# Reading the interface of a minibinder and a phosphoribosyltransferase domain

The starting design is an 83-residue minibinder that lies along an exposed strand of its target, a phosphoribosyltransferase domain-containing protein from the Solemya elarraichensis gill symbiont.

Target sequence: MESIEMAERLSCELVSQETVYDLVYKLSDQIRTSDFHPDLVVAISRGGFTPARVICDVLGLFNLTSIRVVHYSKAAVHEQQAYVKYPLCMDIAGQRILLVDDVNDTGDTLKIARAHLESLGPTEVRTAVLHEKTCSPVRAEYQACL

Starting design: HRLRRVTAAAMRGASLPEKAAVLRAAIRQAFRENGIDLLSVDVDLERRRVDLLYRRGDGDVLEFRDEVTSILQIAWPYVNPLN

The two are predicted to dock like this:
């Protein structure tokens, strides 16, 4: 059976920095008015840095750190591997954690990152994203709409 | 250093088509550096649209689309896929 390469189209909207910041402030306000009061914000590198930085300002939090998740695909084997490349290197036992990324597309990044943080014994982990695709099986607790 | 500053100054007065051409070249370079065969790219800054045609191998379509989107974001920090 012949392997088939296909041409694929992707149409994208370019989102202005102003629109991004509007979305980040809306997301931040949603978190601020919720019943969740995090002790630490964890950004997923790199997409999470911008929203996490603003969220920290809105919530009045100085405790911000990051982790990095990478995706690993082998073309000859239909199998993905996602893992934490830069893990969290601090004690978060008993803390309330807000995990932040920009887009939840497939859910794999959020799933792996949440599992990593939960393995370190926090009281609670909640997630926030700027945009969440309907195809993702993982739901963030907070999202802004594009 | 001097060439980079001159290039930035020249782009301040550029028309939208001229800015689109710079972005298109940056996108092609990013895809080349990441080994994805980009067959065509169309940039329309007035409508804030980029349309890509690229070659995809076997595998997870959504994972490949995430990779393509990430490469595009090297050239433009935030994009919203429409399809």
């Amino acid at each position: 059976m012949e392997s088939i390469e296909m041409a694929e189209r992707l149409s994208c909207e370019l989102v202005s920095q102003e629109t991004v910041y509007d979305l980040v402030y809306k997301l931040s306000d949603q978190i601020r008015t919720s019943d969740f009061h995090p002790d630490l914000v964890v950004a997923i590198s790199r997409g999470g840095f911008t929203p996490a930085r603003v969220i920290c300002d809105v919530l009045g939090l100085f405790n911000l750190t990051s982790i990095r998740v990478v995706h690993y695909s082998k073309a000859a084997v239909h199998e993905q591997q996602a893992y934490v490349k830069y893990p969290l290197c601090m004690d978060i036992a008993g803390q309330r954690i807000l995990l932040v990324d920009d887009v939840n597309d497939t859910g794999d990044t959020l799933k792996i990152a949440r599992a990593h943080l939960e393995s370190l014994g926090p009281t609670e982990v909640r997630t926030a994203v700027l945009h969440e695709k309907t195809c993702s099986p993982v739901r963030a607790e907070y999202q802004a709409c594009l | 250093h001097r060439l980079r500053r001159v290039t930035a100054a020249a782009m301040r007065g550029a028309s939208l088509p001229e800015k689109a051409a710079v972005l298109r070249a940056a996108i092609r370079q990013a895809f080349r550096e990441n080994g994805i065969d980009l067959l065509s790219v169309d940039v329309d800054l007035e409508r804030r649209r980029v349309d890509l045609l690229y070659r995809r191998g076997d595998g997870d379509v959504l994972e490949f689309r995430d990779e393509v989107t990430s490469i595009l974001q090297i050239a433009w920090p935030y994009v919203n896929p429409l399809n």

The binder grips the target strand, which runs to Leu14, from both sides. Its second strand makes backbone hydrogen bonds with target Glu8, Leu10, Cys12 and Leu14, while its C-terminal stretch pairs with target Ser11, Glu13 and Val15. From the binder's third helix, Val68 and Leu72 rest against target Leu10 and Cys12, and Asp66 sits near target Asp105.

All structures and effects on binding here are computational predictions, not measurements. Each trial mutates the current lead, the best design so far, and is compared with it.

## Trial 1: L53Q and P81V

What do L53Q and P81V together do to target engagement? Probably little, so the lead stays.

In the binder's second strand, Gln53 keeps leucine's contact with target Arg9 but loses Ala7. In its third strand, Val81 trades proline's packing on target Cys12 for Leu10 and adds a backbone hydrogen bond to Lys133. Gains and losses may cancel, but the two effects cannot be separated.

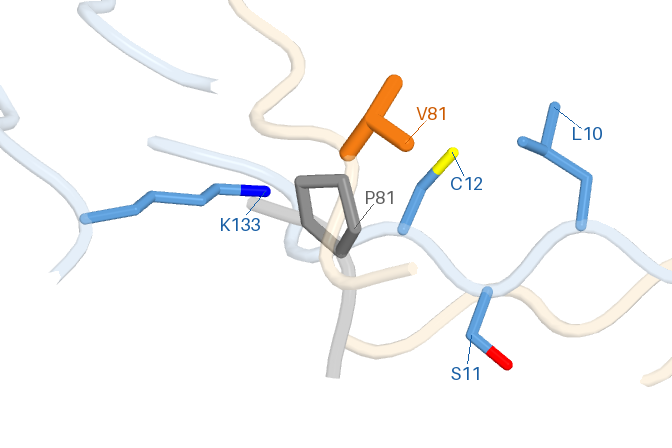
P81V beside target Leu10, Ser11, Cys12 and Lys133, with the old side chain gray, the new one orange and target residues blue. In every panel, a dashed line is a polar contact in that particular model; a bond that most other predictions lack is treated as absent in the text.

## Trial 2: L52F

If we swap in L52F, does the binder hold on any differently? Not really: the predicted hold is about the same, and Leu52 stays.

Phe52 keeps the second strand's backbone bond to target Leu10 and adds packing against that residue. Binder Arg56, however, loses its backbone bond to target Met6, which may offset the extra nonpolar contact.

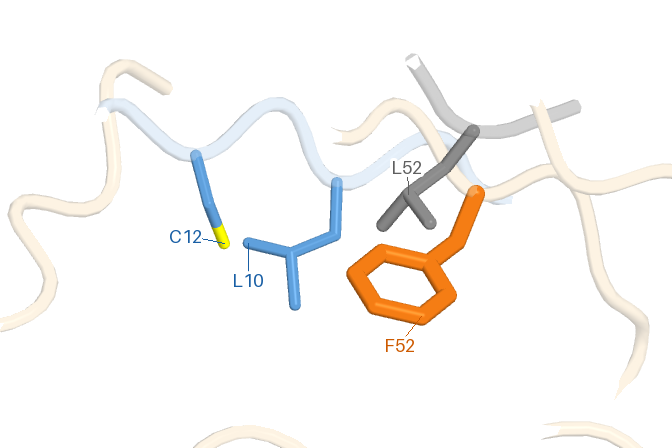
L52F with target Leu10 and Cys12.

## Trial 3: L52Y and Y78L

Suppose L52Y and Y78L go in together: what happens to binding? It is predicted to decrease, and both are discarded.

Binder Tyr52 retains the backbone bond and packs on target Leu10 and Cys12. In the loop, Leu78 loses tyrosine's backbone bond to target Val15 and its packing on Val15 and Val20. The binder shifts, and its Asn80 loses backbone pairing with target Glu13. Losing the loop's aromatic anchor is a plausible cause, though neither mutation is tested alone.

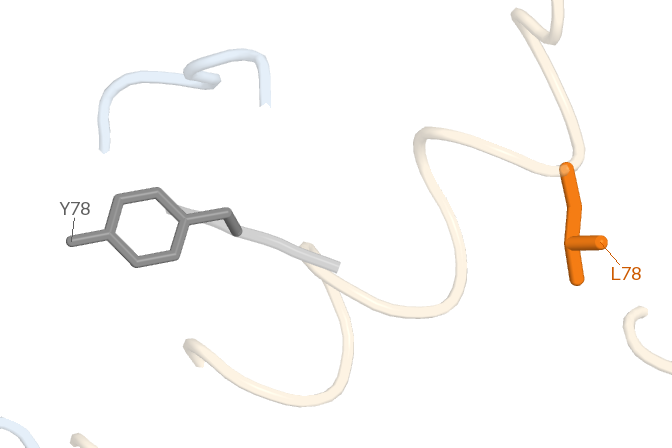
Y78L with the old binder laid onto the new pose and no target residue near enough to draw.

## Trial 4: L52M

Does the L52M variant bind more tightly than the current lead? No, it is predicted to bind far less tightly and is dropped.

Binder Leu52 pairs with target Leu10, but with methionine the binder cannot be placed reliably. Since phenylalanine is tolerated, hydrophobicity alone seems insufficient here. Methionine's flexibility may matter, but no dependable contacts are available to check this.

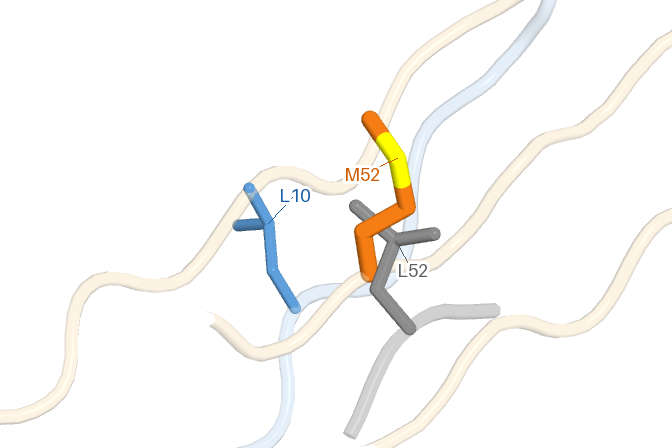
L52M beside target Leu10, with the variant laid onto the earlier design's pose.

## Trial 5: Q73K

What is the expected binding outcome of Q73K? Probably much improved binding, and this variant becomes the current lead.

Gln73, in the binder's third helix, has no lasting contact with the target. Lysine forms a salt bridge with target Asp102, placing a positive charge at an acidic loop. Binder Glu63, Asn80 and Pro81 also gain packing on target Gln81, His131 and Asp105, respectively, suggesting that the bridge helps seat the whole region.

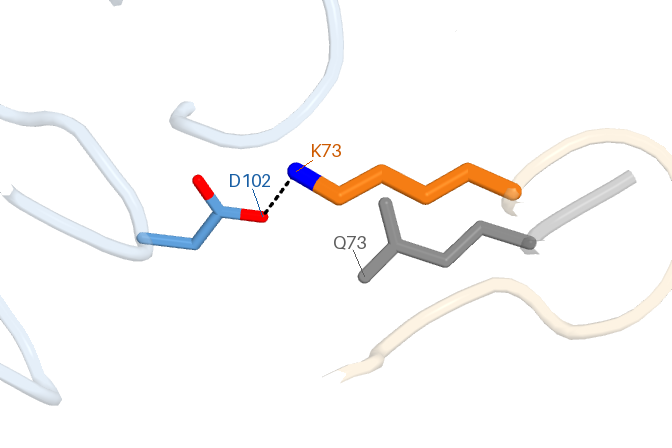
Q73K with target Asp102.

## Trial 6: D51W

Is D51W likely to harm binding? Yes, the predicted harm is large, so Asp51 stays.

Binder Asp51 hydrogen-bonds to target Ser11 from the middle of the paired strand. With tryptophan, no trustworthy binding arrangement emerges. The bulky ring may both remove that polar link and crowd the pairing.

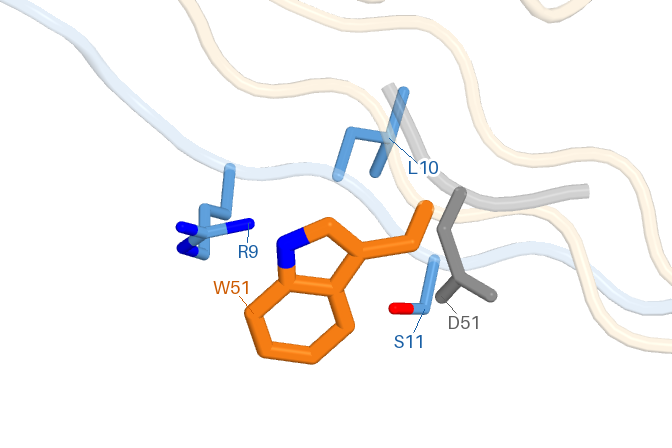
D51W beside target Arg9, Leu10 and Ser11, with the variant laid onto the earlier design's pose.

## Trial 7: E67S

How should E67S affect target engagement? It probably weakens it greatly, and the lead is unchanged.

Glu67, in the binder's third helix, only grazes target His71, Tyr72 and Ser73, and serine makes no stable contact. Nearby, binder Arg65 loses a salt bridge to target Asp105, Asp66 a hydrogen bond to Thr106, and Glu63 its packing on Gln81. Glutamate, which favors helices more than serine does, may help position these neighbors.

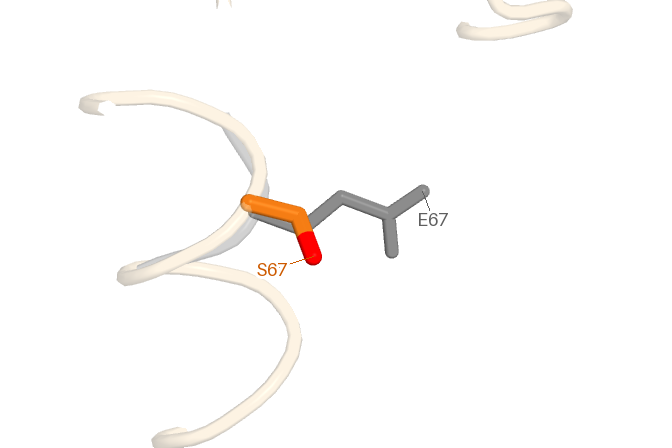
E67S with the old binder laid onto the new pose and no target residue within drawing range.

## Trial 8: R55A and L62D

With R55A and L62D swapped in, does the binder's hold change? Yes, it is predicted to hold on better, and both mutations join the lead.

Position 55, in the binder's second strand, merely brushes the target's N-terminal segment as either arginine or alanine. In the third helix, Asp62 packs on target Thr106 as leucine does, but brings a negative charge near target Asp108. These contacts do not explain the gain, and neither mutation can be credited alone.

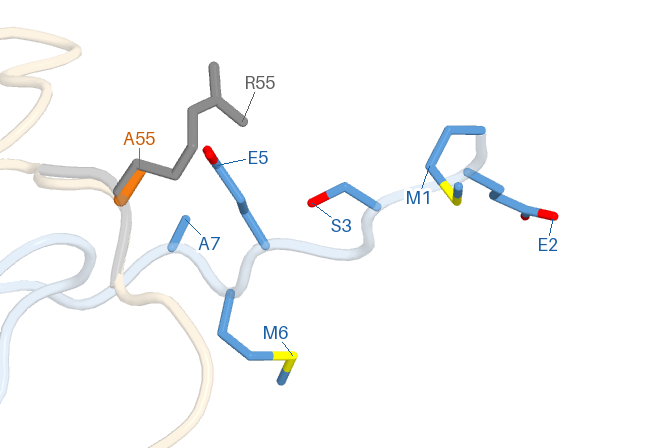
R55A with the target's N-terminal residues, including Ser3, Glu5, Met6 and Ala7.

## Trial 9: R49Q

What happens to binding when R49Q is introduced? It is predicted to stay put, and Arg49 is retained.

In the binder's second strand, arginine and glutamine both only skim target Ser11, Cys12 and Leu14. The positive charge seems to contribute little here.

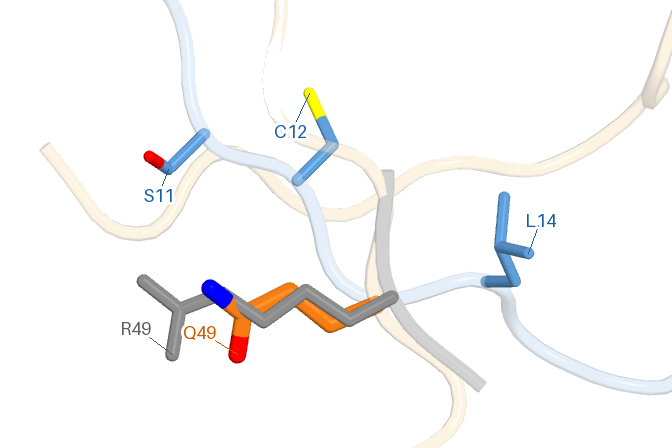
R49Q with target Ser11, Cys12 and Leu14.

## Trial 10: V50I

Does the V50I variant bind more tightly than the current lead? No, about as tightly by prediction, so Val50 stays.

Isoleucine preserves the binder's backbone bond to target Cys12 and its packing on Leu14, though packing on Cys12 drops away. Both side chains are branched, nonpolar and comfortable in strands, which probably explains the tolerance.

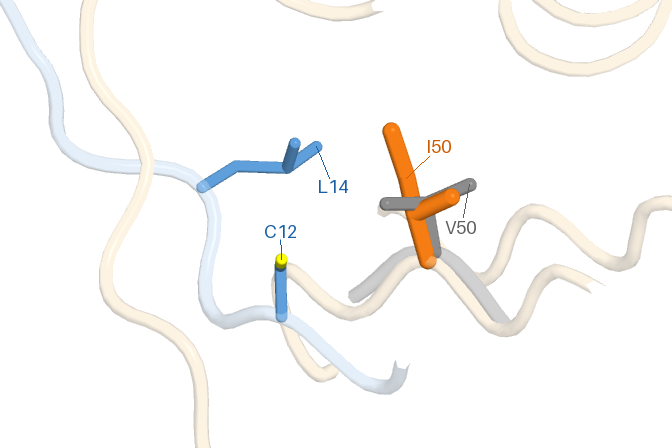
V50I with target Cys12 and Leu14.

## Trial 11: V79M

What outcome is expected from V79M? Probably diminished binding, and it is not carried forward.

Val79, in the binder's third strand, packs on target Cys12. Methionine reaches Leu14 as well, but binder Val50 loses its packing on Cys12. The longer side chain may disturb a snug cluster, so added contact need not mean a better fit.

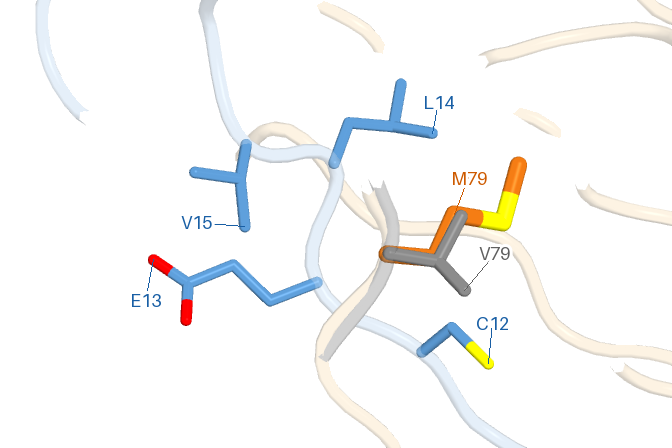
V79M with target Cys12, Glu13, Leu14 and Val15.

## Trial 12: F64R

Is F64R likely to harm binding? No, it is predicted to help, and it enters the current lead.

Phe64, in the binder's third helix, makes only glancing contact with target Ser73 and Lys74. Arginine hydrogen-bonds to that serine, suggesting that a long polar side chain suits this edge better than a nonpolar ring. Binder Tyr54, Tyr78 and Asn83 also gain packing on target Arg9, Asp102 and Ser11, respectively.

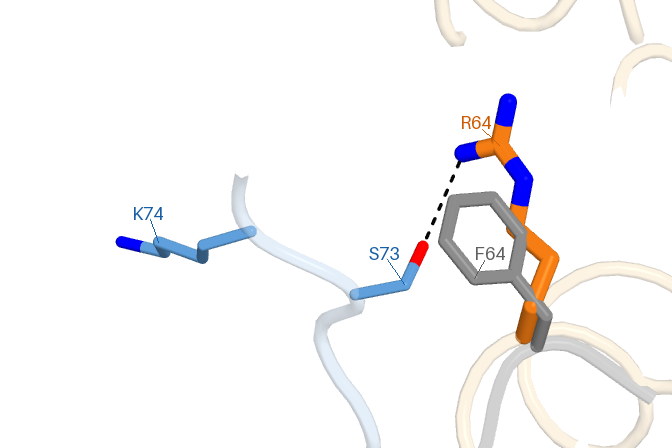
F64R with target Ser73 and Lys74.

## Trial 13: E63D

What does E63D do to target engagement? Probably very little, so Glu63 remains.

The shorter acid in the binder's third helix keeps the hydrogen bond to target His71 and the packing on Gln81, and remains near Asp108. It gives up packing on His71 and a bond to the backbone of target Ala82, which appear dispensable.

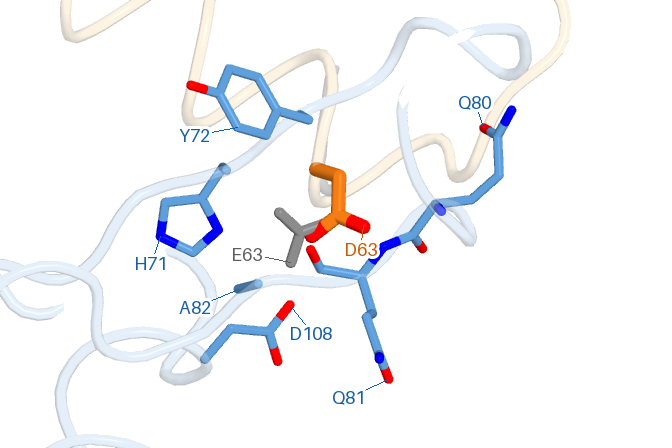
E63D with target residues including His71, Gln81, Ala82 and Asp108.

## Trial 14: G57W and P77Y

If we swap in G57W and P77Y, does the binder hold on differently? Yes, its predicted hold is far weaker, and neither is kept.

Both sit in binder loops. Gly57 brushes target Met6, whereas tryptophan finds no lasting partner. Pro77 grazes target Asp102, while tyrosine packs on Gln17, Val20 and Thr50 and hydrogen-bonds to the threonine. Glycine and proline often set loop shape, so either replacement might cost more than the new contacts repay.

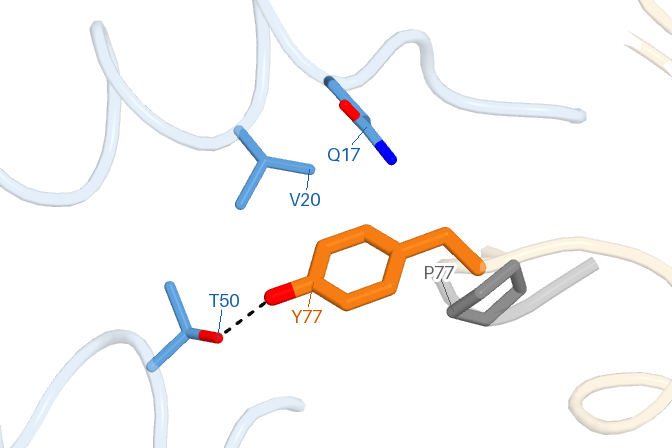
P77Y with target Gln17, Val20 and Thr50.

## Trial 15: D66R

Suppose we introduce D66R: what happens to binding? It decreases in the prediction, so Asp66 stays.

Asp66, in the binder's third helix, packs on target His71 and Thr106 and hydrogen-bonds to the threonine, despite nearby Asp105 and Asp108. Arginine keeps that bond and the His71 contact, and forms a salt bridge with target Asp108, but no longer packs on Thr106. The better charge match makes the loss hard to explain; compact fit may matter more.

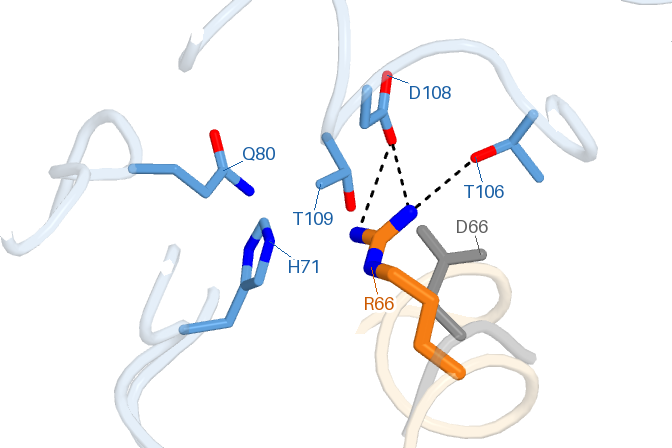
D66R with target residues including His71, Thr106 and Asp108.

## Trial 16: P81V

Does P81V alone bind more tightly than the current lead? No, far less tightly according to the prediction, and proline stays.

Binder Pro81 now packs on target Cys12 and Asp105. Valine keeps the backbone bond to target Lys133 but exchanges both packing partners for Leu10, and binder Val50 loses its packing on Cys12. The same mutation appears harmless in trial 1, alongside L53Q and before proline touches Asp105, so its cost seems to depend on context.

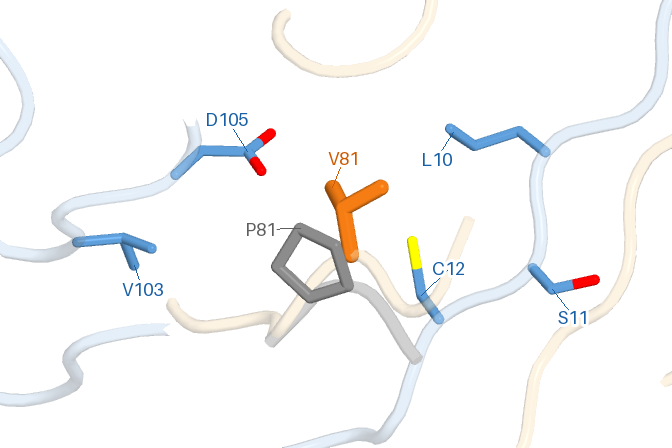
P81V with target residues including Leu10, Cys12 and Asp105.

## Trial 17: K73R

What is the expected outcome of K73R? Probably much diminished binding, so Lys73 is kept.

Arginine preserves the charge on the binder's helix, yet the salt bridge to target Asp102 dwindles to a marginal contact. Binder Asp62 also leaves target Thr106. The site apparently needs lysine's particular reach and smaller charged tip.

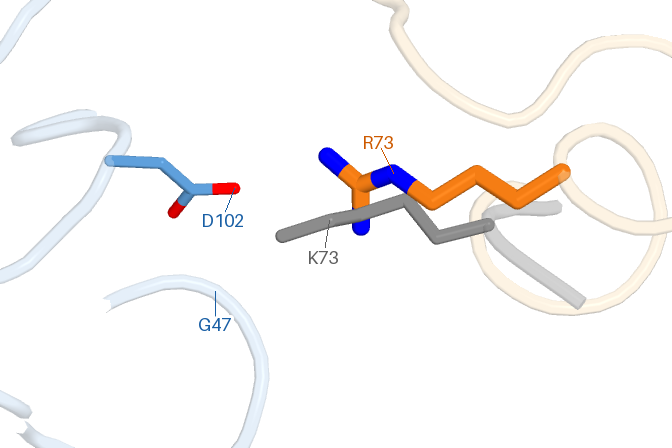
K73R with target Gly47 and Asp102.

## Trial 18: R64I

Is R64I likely to harm binding? Yes, severely by prediction, and the lead stands.

Isoleucine cannot make binder Arg64's hydrogen bond to target Ser73 and finds no stable contact in its place. Binder Tyr54 also loses its packing on target Arg9. With phenylalanine also faring worse than arginine, this helix position seems to favor a long hydrogen-bond donor.

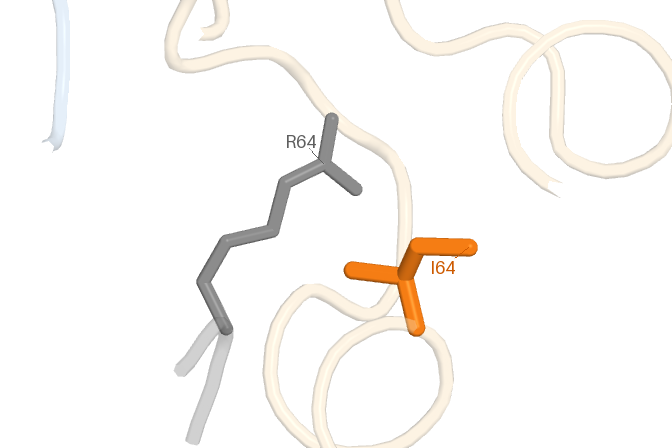
R64I with the old binder laid onto the new pose and no target residue close enough to show.

## Trial 19: P81I

What is the consequence of P81I for target engagement? Probably far weaker engagement, and it is discarded.

Binder Ile81 still packs on target Asp105 but loses proline's contact with Cys12 and the backbone bond to Lys133. Binder Val50 also stops packing on Cys12, and Asp66 leaves target Thr106. In this lead, proline's compact ring appears to fit in a way that neither branched replacement does.

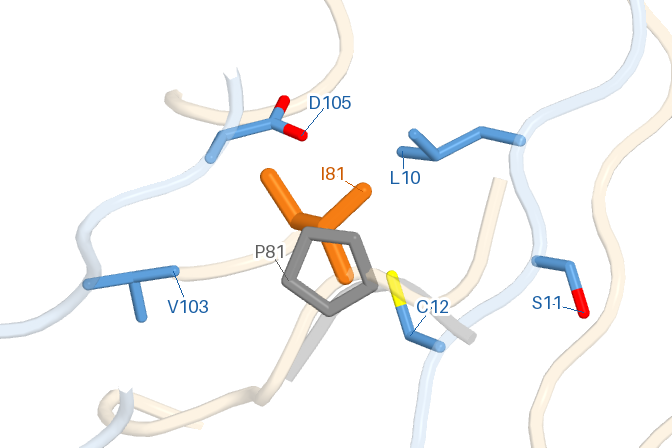
P81I with target residues including Leu10, Cys12 and Asp105.

## The best design and what this target wants

The best design is the lead from trial 12, carrying R55A, L62D, F64R and Q73K. It is predicted to bind far better than the starting design, and its interface is modelled with confidence.

Final design: HRLRRVTAAAMRGASLPEKAAVLRAAIRQAFRENGIDLLSVDVDLERRRVDLLYARGDGDVDERRDEVTSILKIAWPYVNPLN

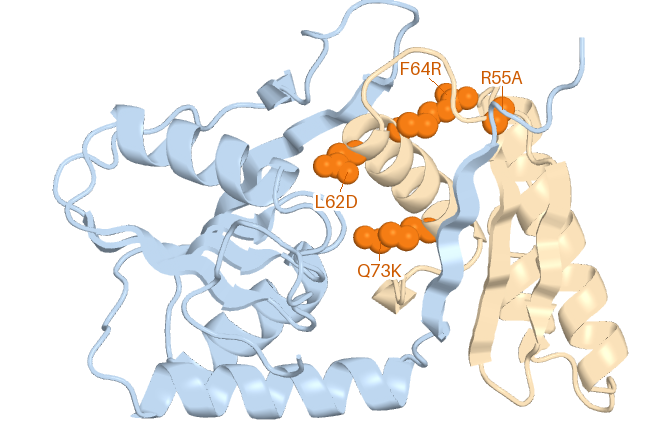
The final complex, with the target pale blue, the binder pale orange and side chains that differ from the start as orange spheres.

The predictions favor a binder that pairs with both edges of the target's exposed strand, through binder positions 48 to 56 and 78 to 83. Around target Cys12 and Leu14 they favor compact nonpolar side chains: valine or isoleucine at binder position 50, valine at 79 and proline at 81. Binder position 51 suits aspartate, bonded to target Ser11, and 52 accepts leucine or phenylalanine. Binder Tyr78 is probably worth keeping against target Val20, though it is replaced only alongside another mutation.

On the binder's third helix, the predictions favor well-placed polar groups: Lys73 for target Asp102, Arg64 for target Ser73, and either acid at 63 for target His71. Binder Asp66 and Glu67 are best retained, and Arg65 bridges to target Asp105. Ala55 and Asp62 are supported only as a pair.

They disfavor tryptophan at binder position 51, methionine at 52 or 79, nonpolar residues at 64, valine or isoleucine at 81 in the final design, and large aromatics replacing Gly57 and Pro77 together. Charge matching alone is a poor guide, since arginine at either 66 or 73 is predicted to weaken binding despite the acidic target surface nearby.